Mutating a minibinder against a QdtA cupin protein

The target is the sugar 3,4-ketoisomerase QdtA cupin domain-containing protein from an Actinomycetota bacterium.

Target sequence, possibly one domain of the protein: MTDSKSAMPSWARVITEADGLLGVSEFTDMPFVPQRFFWLSAIKGDAIRADHAHRTCHQMLICLAGSLTATITDIDRNVVEHTMSVGTTIHLAPQNWLELSAFSKDAVLGVLASEPYDQSEYITERSEFFGLAS

Starting binder sequence: SNLTITVDIEYYDEDEEEEDEEEREYLLIVDIQFDPENYDIDEMAREAQEIIDEIAKGLFKKFRKYSYLAFDFFLPVLAYLKRKREEEQQ

Co-folded model of the target and the binder:
Amino acid sequence: MTDSKSAMPSWARVITEADGLLGVSEFTDMPFVPQRFFWLSAIKGDAIRADHAHRTCHQMLICLAGSLTATITDIDRNVVEHTMSVGTTIHLAPQNWLELSAFSKDAVLGVLASEPYDQSEYITERSEFFGLAS
Amino acid sequence: SNLTITVDIEYYDEDEEEEDEEEREYLLIVDIQFDPENYDIDEMAREAQEIIDEIAKGLFKKFRKYSYLAFDFFLPVLAYLKRKREEEQQ
């Protein structure tokens, strides 16, 4: 009765099968070994979250419920905006600025991270971040 | 072998109107850090859920729903990645 395998997202069920194609392919290309995972939920719709970059940490962002917008800016100031819905997955490489916004009331964002929490590798000032390009 | 589990609740509105705690806007963050070479999926789930249940105390049904949703995704992924690494080491 506590087995919720059938309630999982379709690509999660694919992962539990040895020869699953789409879900397994997505995670067989995982560029890092996770050491931390976290999720954010019940997010105020007009909030802006993240608003920082990482020097070394890799993250995999996965929208687990609802919707949100992830805006990613590289050190050369190229901006890409992603509308995330359930199943949308983004690999956030180091030295990319992330801004999360436009959360739906039921939004749940999951994150796999390559490093434990370490405040020293966060970049929270945009001037410092764009200085990396120099 | 470091397993660290934290749960943070952040309230966005600081109004002192005490109408209904369930109507307050908040952010729930559940953060699990573990040893990638030596982790136990069932232990992670059990310990994290115990902490979430203690914090929620039945007032925040959303905590349970979101934790189940997150675990239904993360635990199979971590189990798959562990199995894959073990197979590659043989």
């Amino acid at each position: 009765m506590t087995d919720s395998k059938s309630a999982m997202p379709s690509w999660a069920r694919v992962i539990t099968e040895a020869d699953g194609l789409l879900g397994v392919s997505e995670f067989t290309d995982m560029p890092f070994v996770p050491q931390r995972f976290f999720w954010l939920s019940a997010i105020k719709g007009d909030a802006i979250r993240a608003d920082h970059a990482h020097r070394t940490c890799h993250q995999m962002l996965i929208c687990l419920a609802g919707s949100l917008t992830a805006t990613i800016t590289d050190i050369d100031r190229n901006v890409v905006e992603h509308t995330m819905s359930v199943g949308t997955t983004i690999h956030l490489a180091p030295q990319n600025w992330l801004e999360l916004s436009a959360f739906s009331k039921d939004a749940v964002l999951g994150v796999l991270a390559s490093e434990p929490y370490d405040q020293s590798e966060y970049i929270t000032e945009r001037s410092e971040f764009f200085g990396l390009a120099s | 072998s470091n397993l660290t589990i934290t749960v943070d609740i952040e309230y966005y509105d600081e109004d002192e109107e005490e109408e209904d705690e369930e109507e307050r806007e908040y952010l729930l963050i559940v953060d699990i850090q573990f040893d990638p070479e030596n982790y136990d999926i069932d232990e992670m789930a059990r310990e994290a859920q115990e902490i979430i249940d203690e914090i929620a105390k039945g007032l925040f049904k959303k905590f349970r729903k979101y934790s189940y949703l997150a675990f239904d995704f993360f635990l199979p992924v971590l189990a798959y990645l562990k199995r894959k690494r073990e197979e590659e080491q043989q």

All structures and binding outcomes here are a model's predictions, and none has been measured.

1. What does F71L, which replaces an aromatic ring in the binder's third helix with a smaller aliphatic group, do? Result: The variant is more likely to bind, by the model, and becomes the current lead. Binder Phe71 rests against target Phe37 and Trp39, whereas Leu71 touches only Phe37. The lost contact does not itself explain the gain, though leucine may fit more easily beside these large rings.

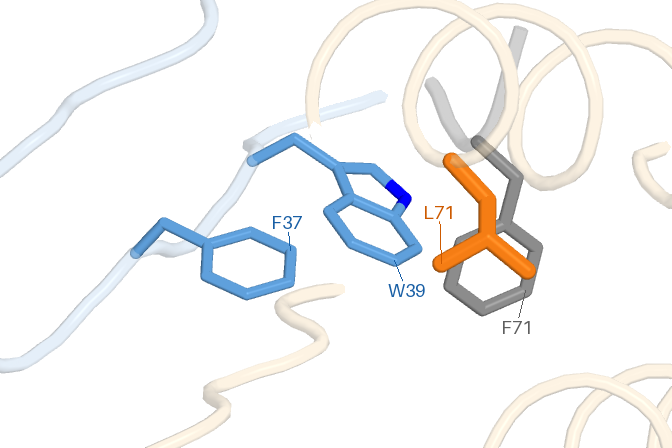
F71L beside target Phe37 and Trp39, with the old side chain gray, the new one orange and target residues blue. In every panel, a dashed line is a polar contact in that particular model; the text follows the consensus of the predictions, so the two can differ.

2. How does the design respond to S67T, which adds a methyl group in the same helix? Result: It comes out behind in the prediction, so serine stays. Binder Ser67 lies against target Trp39, but threonine finds no lasting partner. The binder shifts, and its Ile32, Phe34 and Met44 lose contact with target Phe37. The branched side chain may sit poorly in this part of the helix.

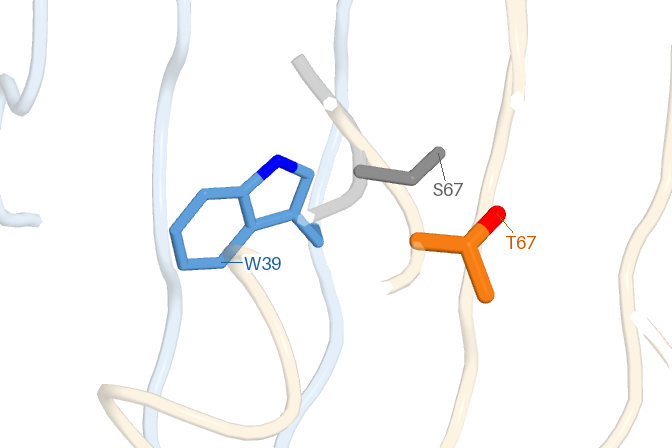
S67T shown with target Trp39.

3. What follows from F74W, which enlarges a ring in the third helix? Result: This is a large predicted loss, and the current lead stands. Binder Phe74 nestles among target Phe37, Trp39, Ile62, Gly110, Val111 and Leu112. With tryptophan there, the model cannot place the binder reliably. The double ring is probably too bulky for this hydrophobic pocket.

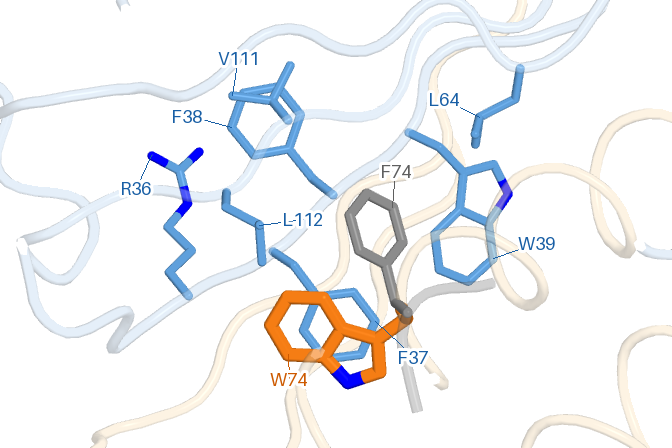
F74W laid onto the earlier design's pose, among target residues including Phe37, Trp39, Val111 and Leu112.

4. Does Y80F, which removes a hydroxyl farther along that helix, matter? Result: The prediction is about level, and the mutation is not kept. Binder Tyr80 touches target Gly20, while Phe80 meets target Phe27 and Thr28. Elsewhere, binder Leu81 picks up target Met30, but binder Tyr26 and Leu71 let go of target Ala42 and Phe37, respectively. These exchanges may cancel out.

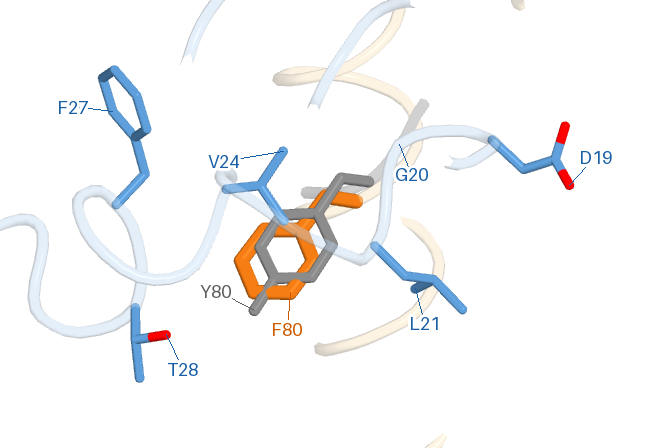
Y80F with nearby target residues including Gly20, Phe27 and Thr28.

5. What happens when P76S replaces a proline within the third helix? Result: The design comes out ahead in the prediction and becomes the current lead. Binder Pro76 touches target Thr16, whereas Ser76 sits against target Ser25 and hydrogen-bonds to its backbone. The pose shifts, bringing binder Ala70 onto target Phe37 and taking binder Ile32 off it. Proline lacks the backbone NH that a helix uses for hydrogen bonding, so the gain may reflect a more regular helix as well as the new polar contact.

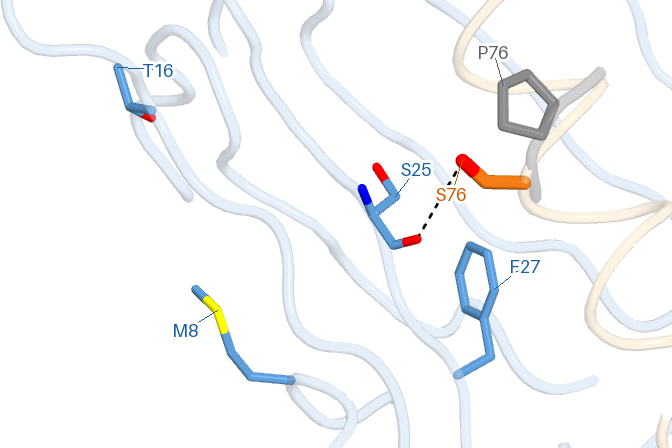
P76S with target Met8, Thr16, Ser25 and Phe27.

6. How does Q33T, a shorter polar side chain in the binder's second strand, fare? Result: The prediction hardly moves, and glutamine stays. Binder Gln33 lies along target Arg36 and Pro116 and hydrogen-bonds to the backbone of target Tyr117. Threonine retains only the Pro116 contact. Either the others add little, or threonine's preference for strands makes up for them.

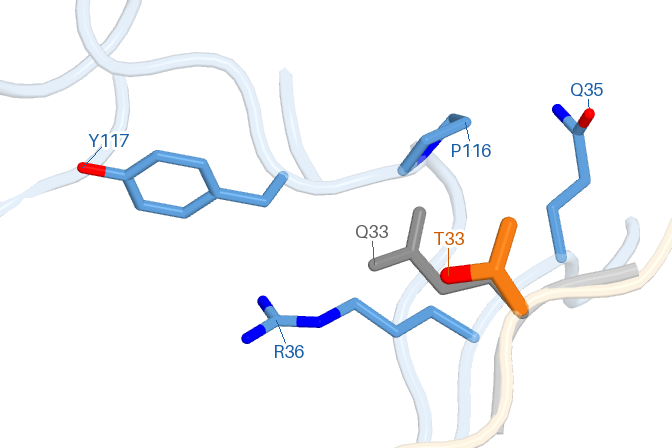
Q33T beside target Gln35, Arg36, Pro116 and Tyr117.

7. What is the effect of pairing F74Y with R83L in the third helix? Result: By the model, the variant is far less likely to bind, and both mutations are dropped. In the current lead, binder Phe74 contacts target Phe37, and binder Arg83 hydrogen-bonds to the backbone of target Phe27. The variant has no dependable pose to compare. Burying a hydroxyl at position 74 could be costly, in keeping with the sensitivity seen in step 3, but neither mutation is tested alone.

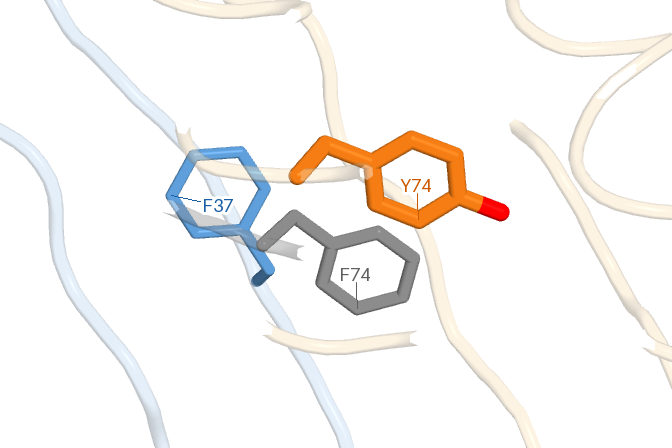
F74Y beside target Phe37.

8. How do F73Y and F74L, at neighbouring positions in that helix, perform together? Result: They bring a predicted loss, leaving the current lead unchanged. Binder Phe73 covers target Ser25, Phe27, Phe37, Met60, Ile62 and Leu64; tyrosine gives up Ser25 and Met60 and adds Leu112. Binder Leu74 still reaches target Phe37, while binder Tyr80 loses its hydrogen bond to the backbone of target Met30. A hydroxyl on this mostly nonpolar surface, the missing ring at 74, or both could be responsible.

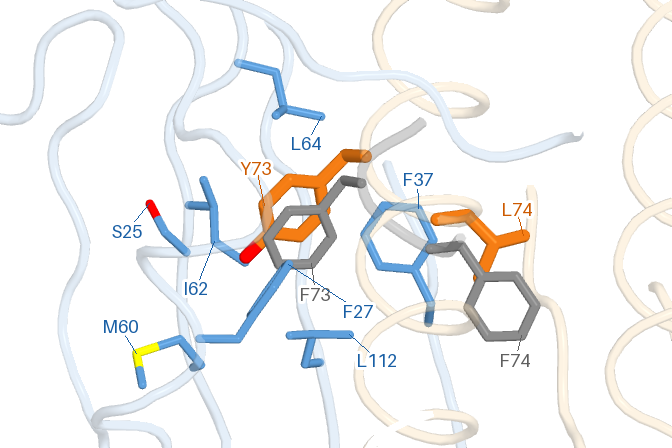
F73Y and F74L among target residues including Phe27, Phe37, Ile62, Leu64 and Leu112.

9. What comes of adding bulk with Q33W in the second strand and A70I in the third helix? Result: The pair falls behind in the prediction and is set aside. Binder Trp33 keeps target Pro116 but loses glutamine's contact with Arg36 and its bond to Tyr117. Binder Ile70 retains alanine's partners, target Phe37 and Trp39, and also reaches Val108. Threonine sheds the same contacts at 33 without penalty, so crowding by either new side chain seems a likelier cause.

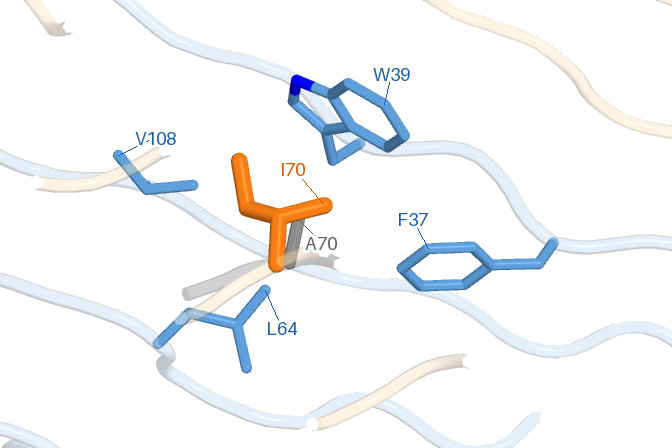
A70I with target Phe37, Trp39, Leu64 and Val108.

10. What do Y26N, in a binder loop, and L27R, in the adjoining second strand, do together? Result: The variant comes out far behind in the prediction and is discarded. Binder Tyr26 only grazes target Ser41 and Ala42, and asparagine holds no consistent contact. Binder Leu27 leans on target Leu40 and Ile43, whereas arginine merely brushes Ser41 and Ala42, and the pose moves. Trading a hydrophobic contact for a charged group plausibly hurts, although Y26N may contribute.

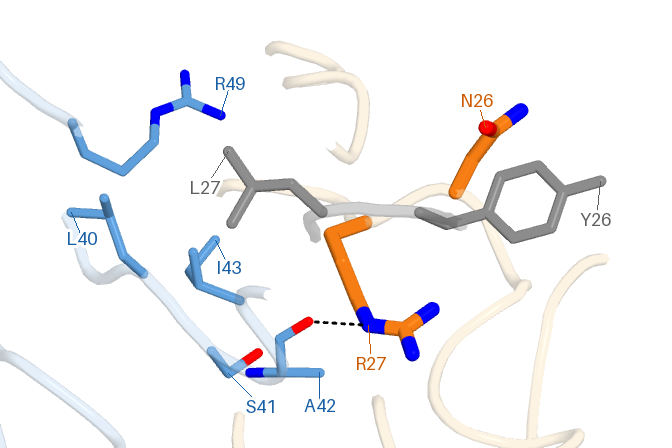
Y26N and L27R with target Leu40, Ser41, Ala42, Ile43 and Arg49.

11. Does Y66K, which puts a positive charge in the third helix, change the outlook? Result: The predicted outcome is much the same, so the current lead remains. Binder Tyr66 touches target Val108. Lysine preserves that contact, reaches target Asp106 and hydrogen-bonds to its backbone. The ring appears dispensable, perhaps because lysine's hydrocarbon stem can cover the valine, yet the added bond brings no clear benefit.

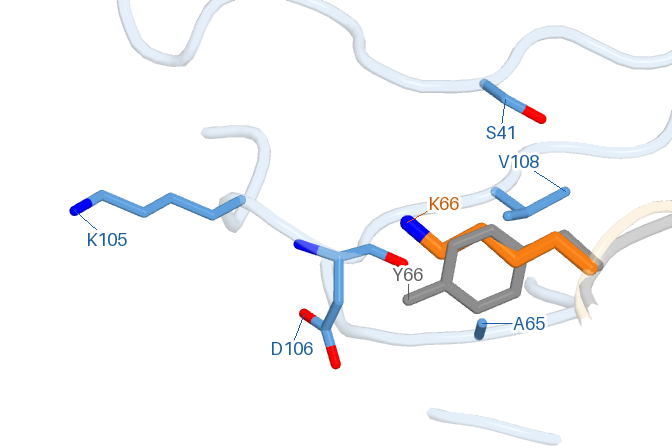
Y66K near target residues including Asp106 and Val108.

12. What happens when F63Q and Y66R replace two rings in the third helix with long polar side chains? Result: There is a predicted gain, and both mutations enter the current lead. Binder Phe63 rests on target Ser41 and Ala42, while Gln63 hydrogen-bonds to both the backbone and the side chain of Ser41. Binder Arg66 keeps target Val108 and also meets Ser41. Polar partners may suit this serine at the target's strand edge, but the credit belongs to the pair, since neither mutation is isolated.

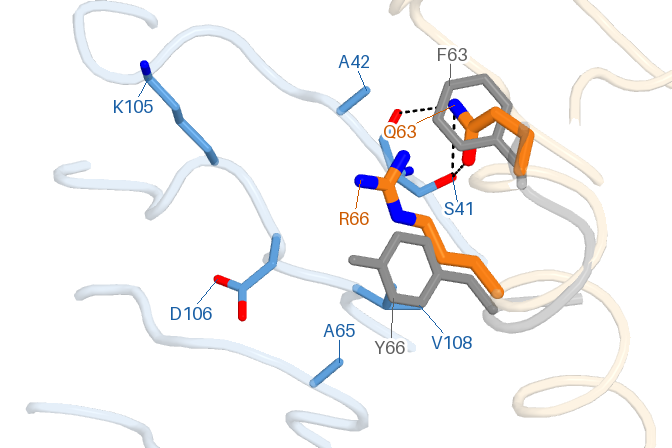
F63Q and Y66R near target residues including Ser41, Ala42 and Val108.

13. How does I32M, an unbranched hydrophobic replacement in the second strand, compare? Result: The model rates it less likely to bind, so isoleucine stays. Both residues make a backbone hydrogen bond with target Phe37 and lie against target Trp39, so the local contacts do not explain the loss. Elsewhere, binder Phe73 parts from target Val24. Isoleucine's branching may steady the strand better than flexible methionine does.

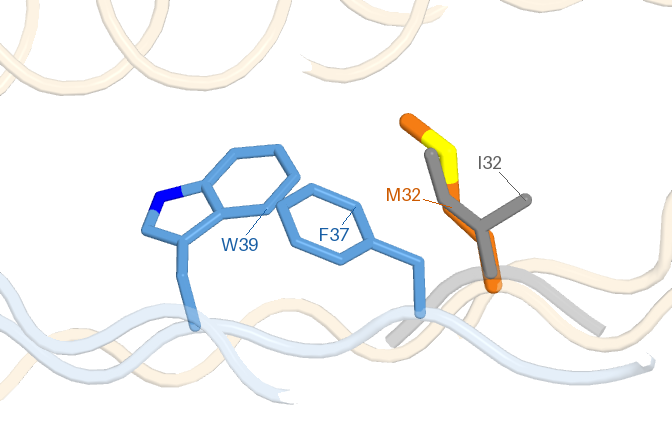
I32M beside target Phe37 and Trp39.

14. What does R83K, which conserves a positive charge late in the third helix, do? Result: It leaves the prediction essentially unchanged and is not adopted. In the current lead, binder Arg83 only skims target Phe27, and lysine has no persistent partner. A position so peripheral probably has little reason to favor either.

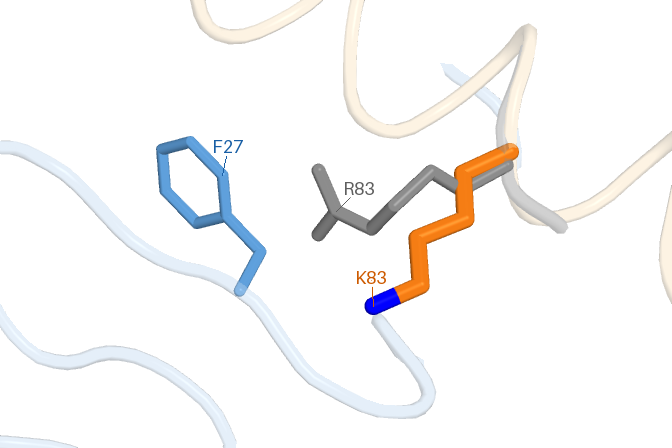
R83K shown with target Phe27.

15. How does E37I, which turns an acidic loop residue hydrophobic, fare? Result: The two designs are roughly tied in the prediction, and glutamate stays. Binder Glu37 and Ile37 each touch target Val33, while the variant loses contacts from its third helix to target Leu22 and Val24. The loop may be too exposed to reward a nonpolar side chain.

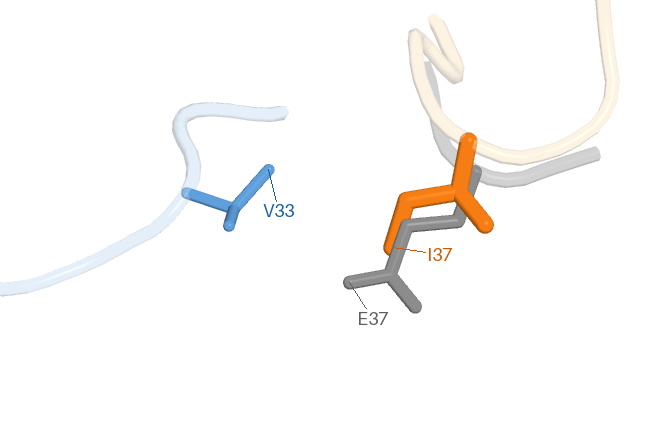
E37I beside target Val33.

16. What follows from L27I, which moves a side-chain branch closer to the second strand's backbone? Result: A predicted loss follows, and leucine is retained. Either residue contacts target Ile43, but with isoleucine, binder Ile32 leaves target Trp39 and binder Gln63 loses its bond to the backbone of target Ser41. New hydrogen bonds to the backbones of target Lys44 and Lys105 apparently do not compensate. Shape at position 27 may influence how the surrounding interface settles.

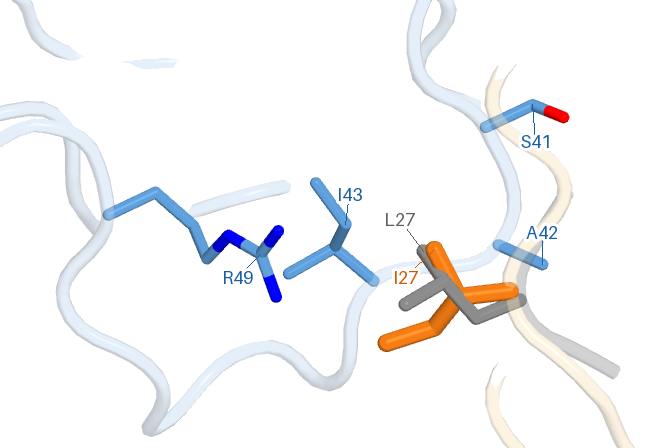
L27I with target Ser41, Ala42, Ile43 and Arg49.

The best design is the one from step 12, carrying F63Q, Y66R, F71L and P76S. It comes out far ahead of the starting binder in the prediction, with a confidently modelled interface.

Final sequence: SNLTITVDIEYYDEDEEEEDEEEREYLLIVDIQFDPENYDIDEMAREAQEIIDEIAKGLFKKQRKRSYLALDFFLSVLAYLKRKREEEQQ

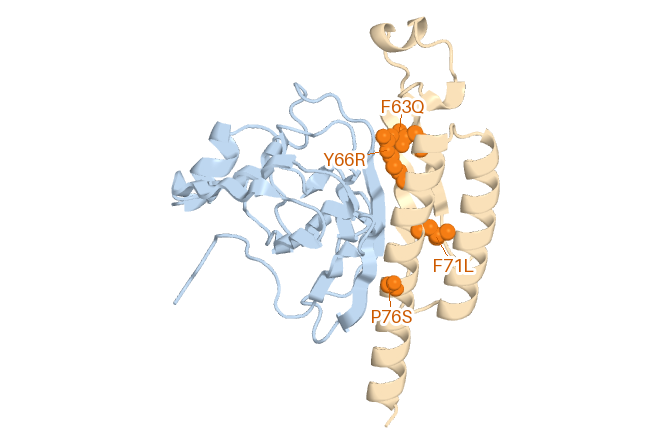
The whole final complex, with the target pale blue, the binder pale orange and side chains that differ from the start as orange spheres.

The predictions favor a binder that pairs a strand with the target's sheet and lays a helix over the adjacent hydrophobic face. Binder Leu28, Val30, Ile32 and Phe34 form backbone hydrogen bonds with target Ser41, Trp39, Phe37 and Gln35, respectively, and binder Asp31 makes a salt bridge with target Arg36. Side-chain shape appears to matter along this strand: leucine is preferred at 27, against target Ile43, and isoleucine at 32, against target Trp39.

On the binder's helix, the model favors Phe73 and Phe74 around target Phe37, with small Ser67 and Ala70 nearby, though positions 70 and 73 are varied only in paired mutations. It prefers leucine to phenylalanine at 71 and serine to proline at 76, and it favors Gln63 with Arg66 beside target Ser41. Binder positions 33, 37, 80 and 83 tolerate the single mutations tried. The predictions argue most strongly against tryptophan at 74 and against the pairs that put a hydroxyl at 74 or a charge at 27.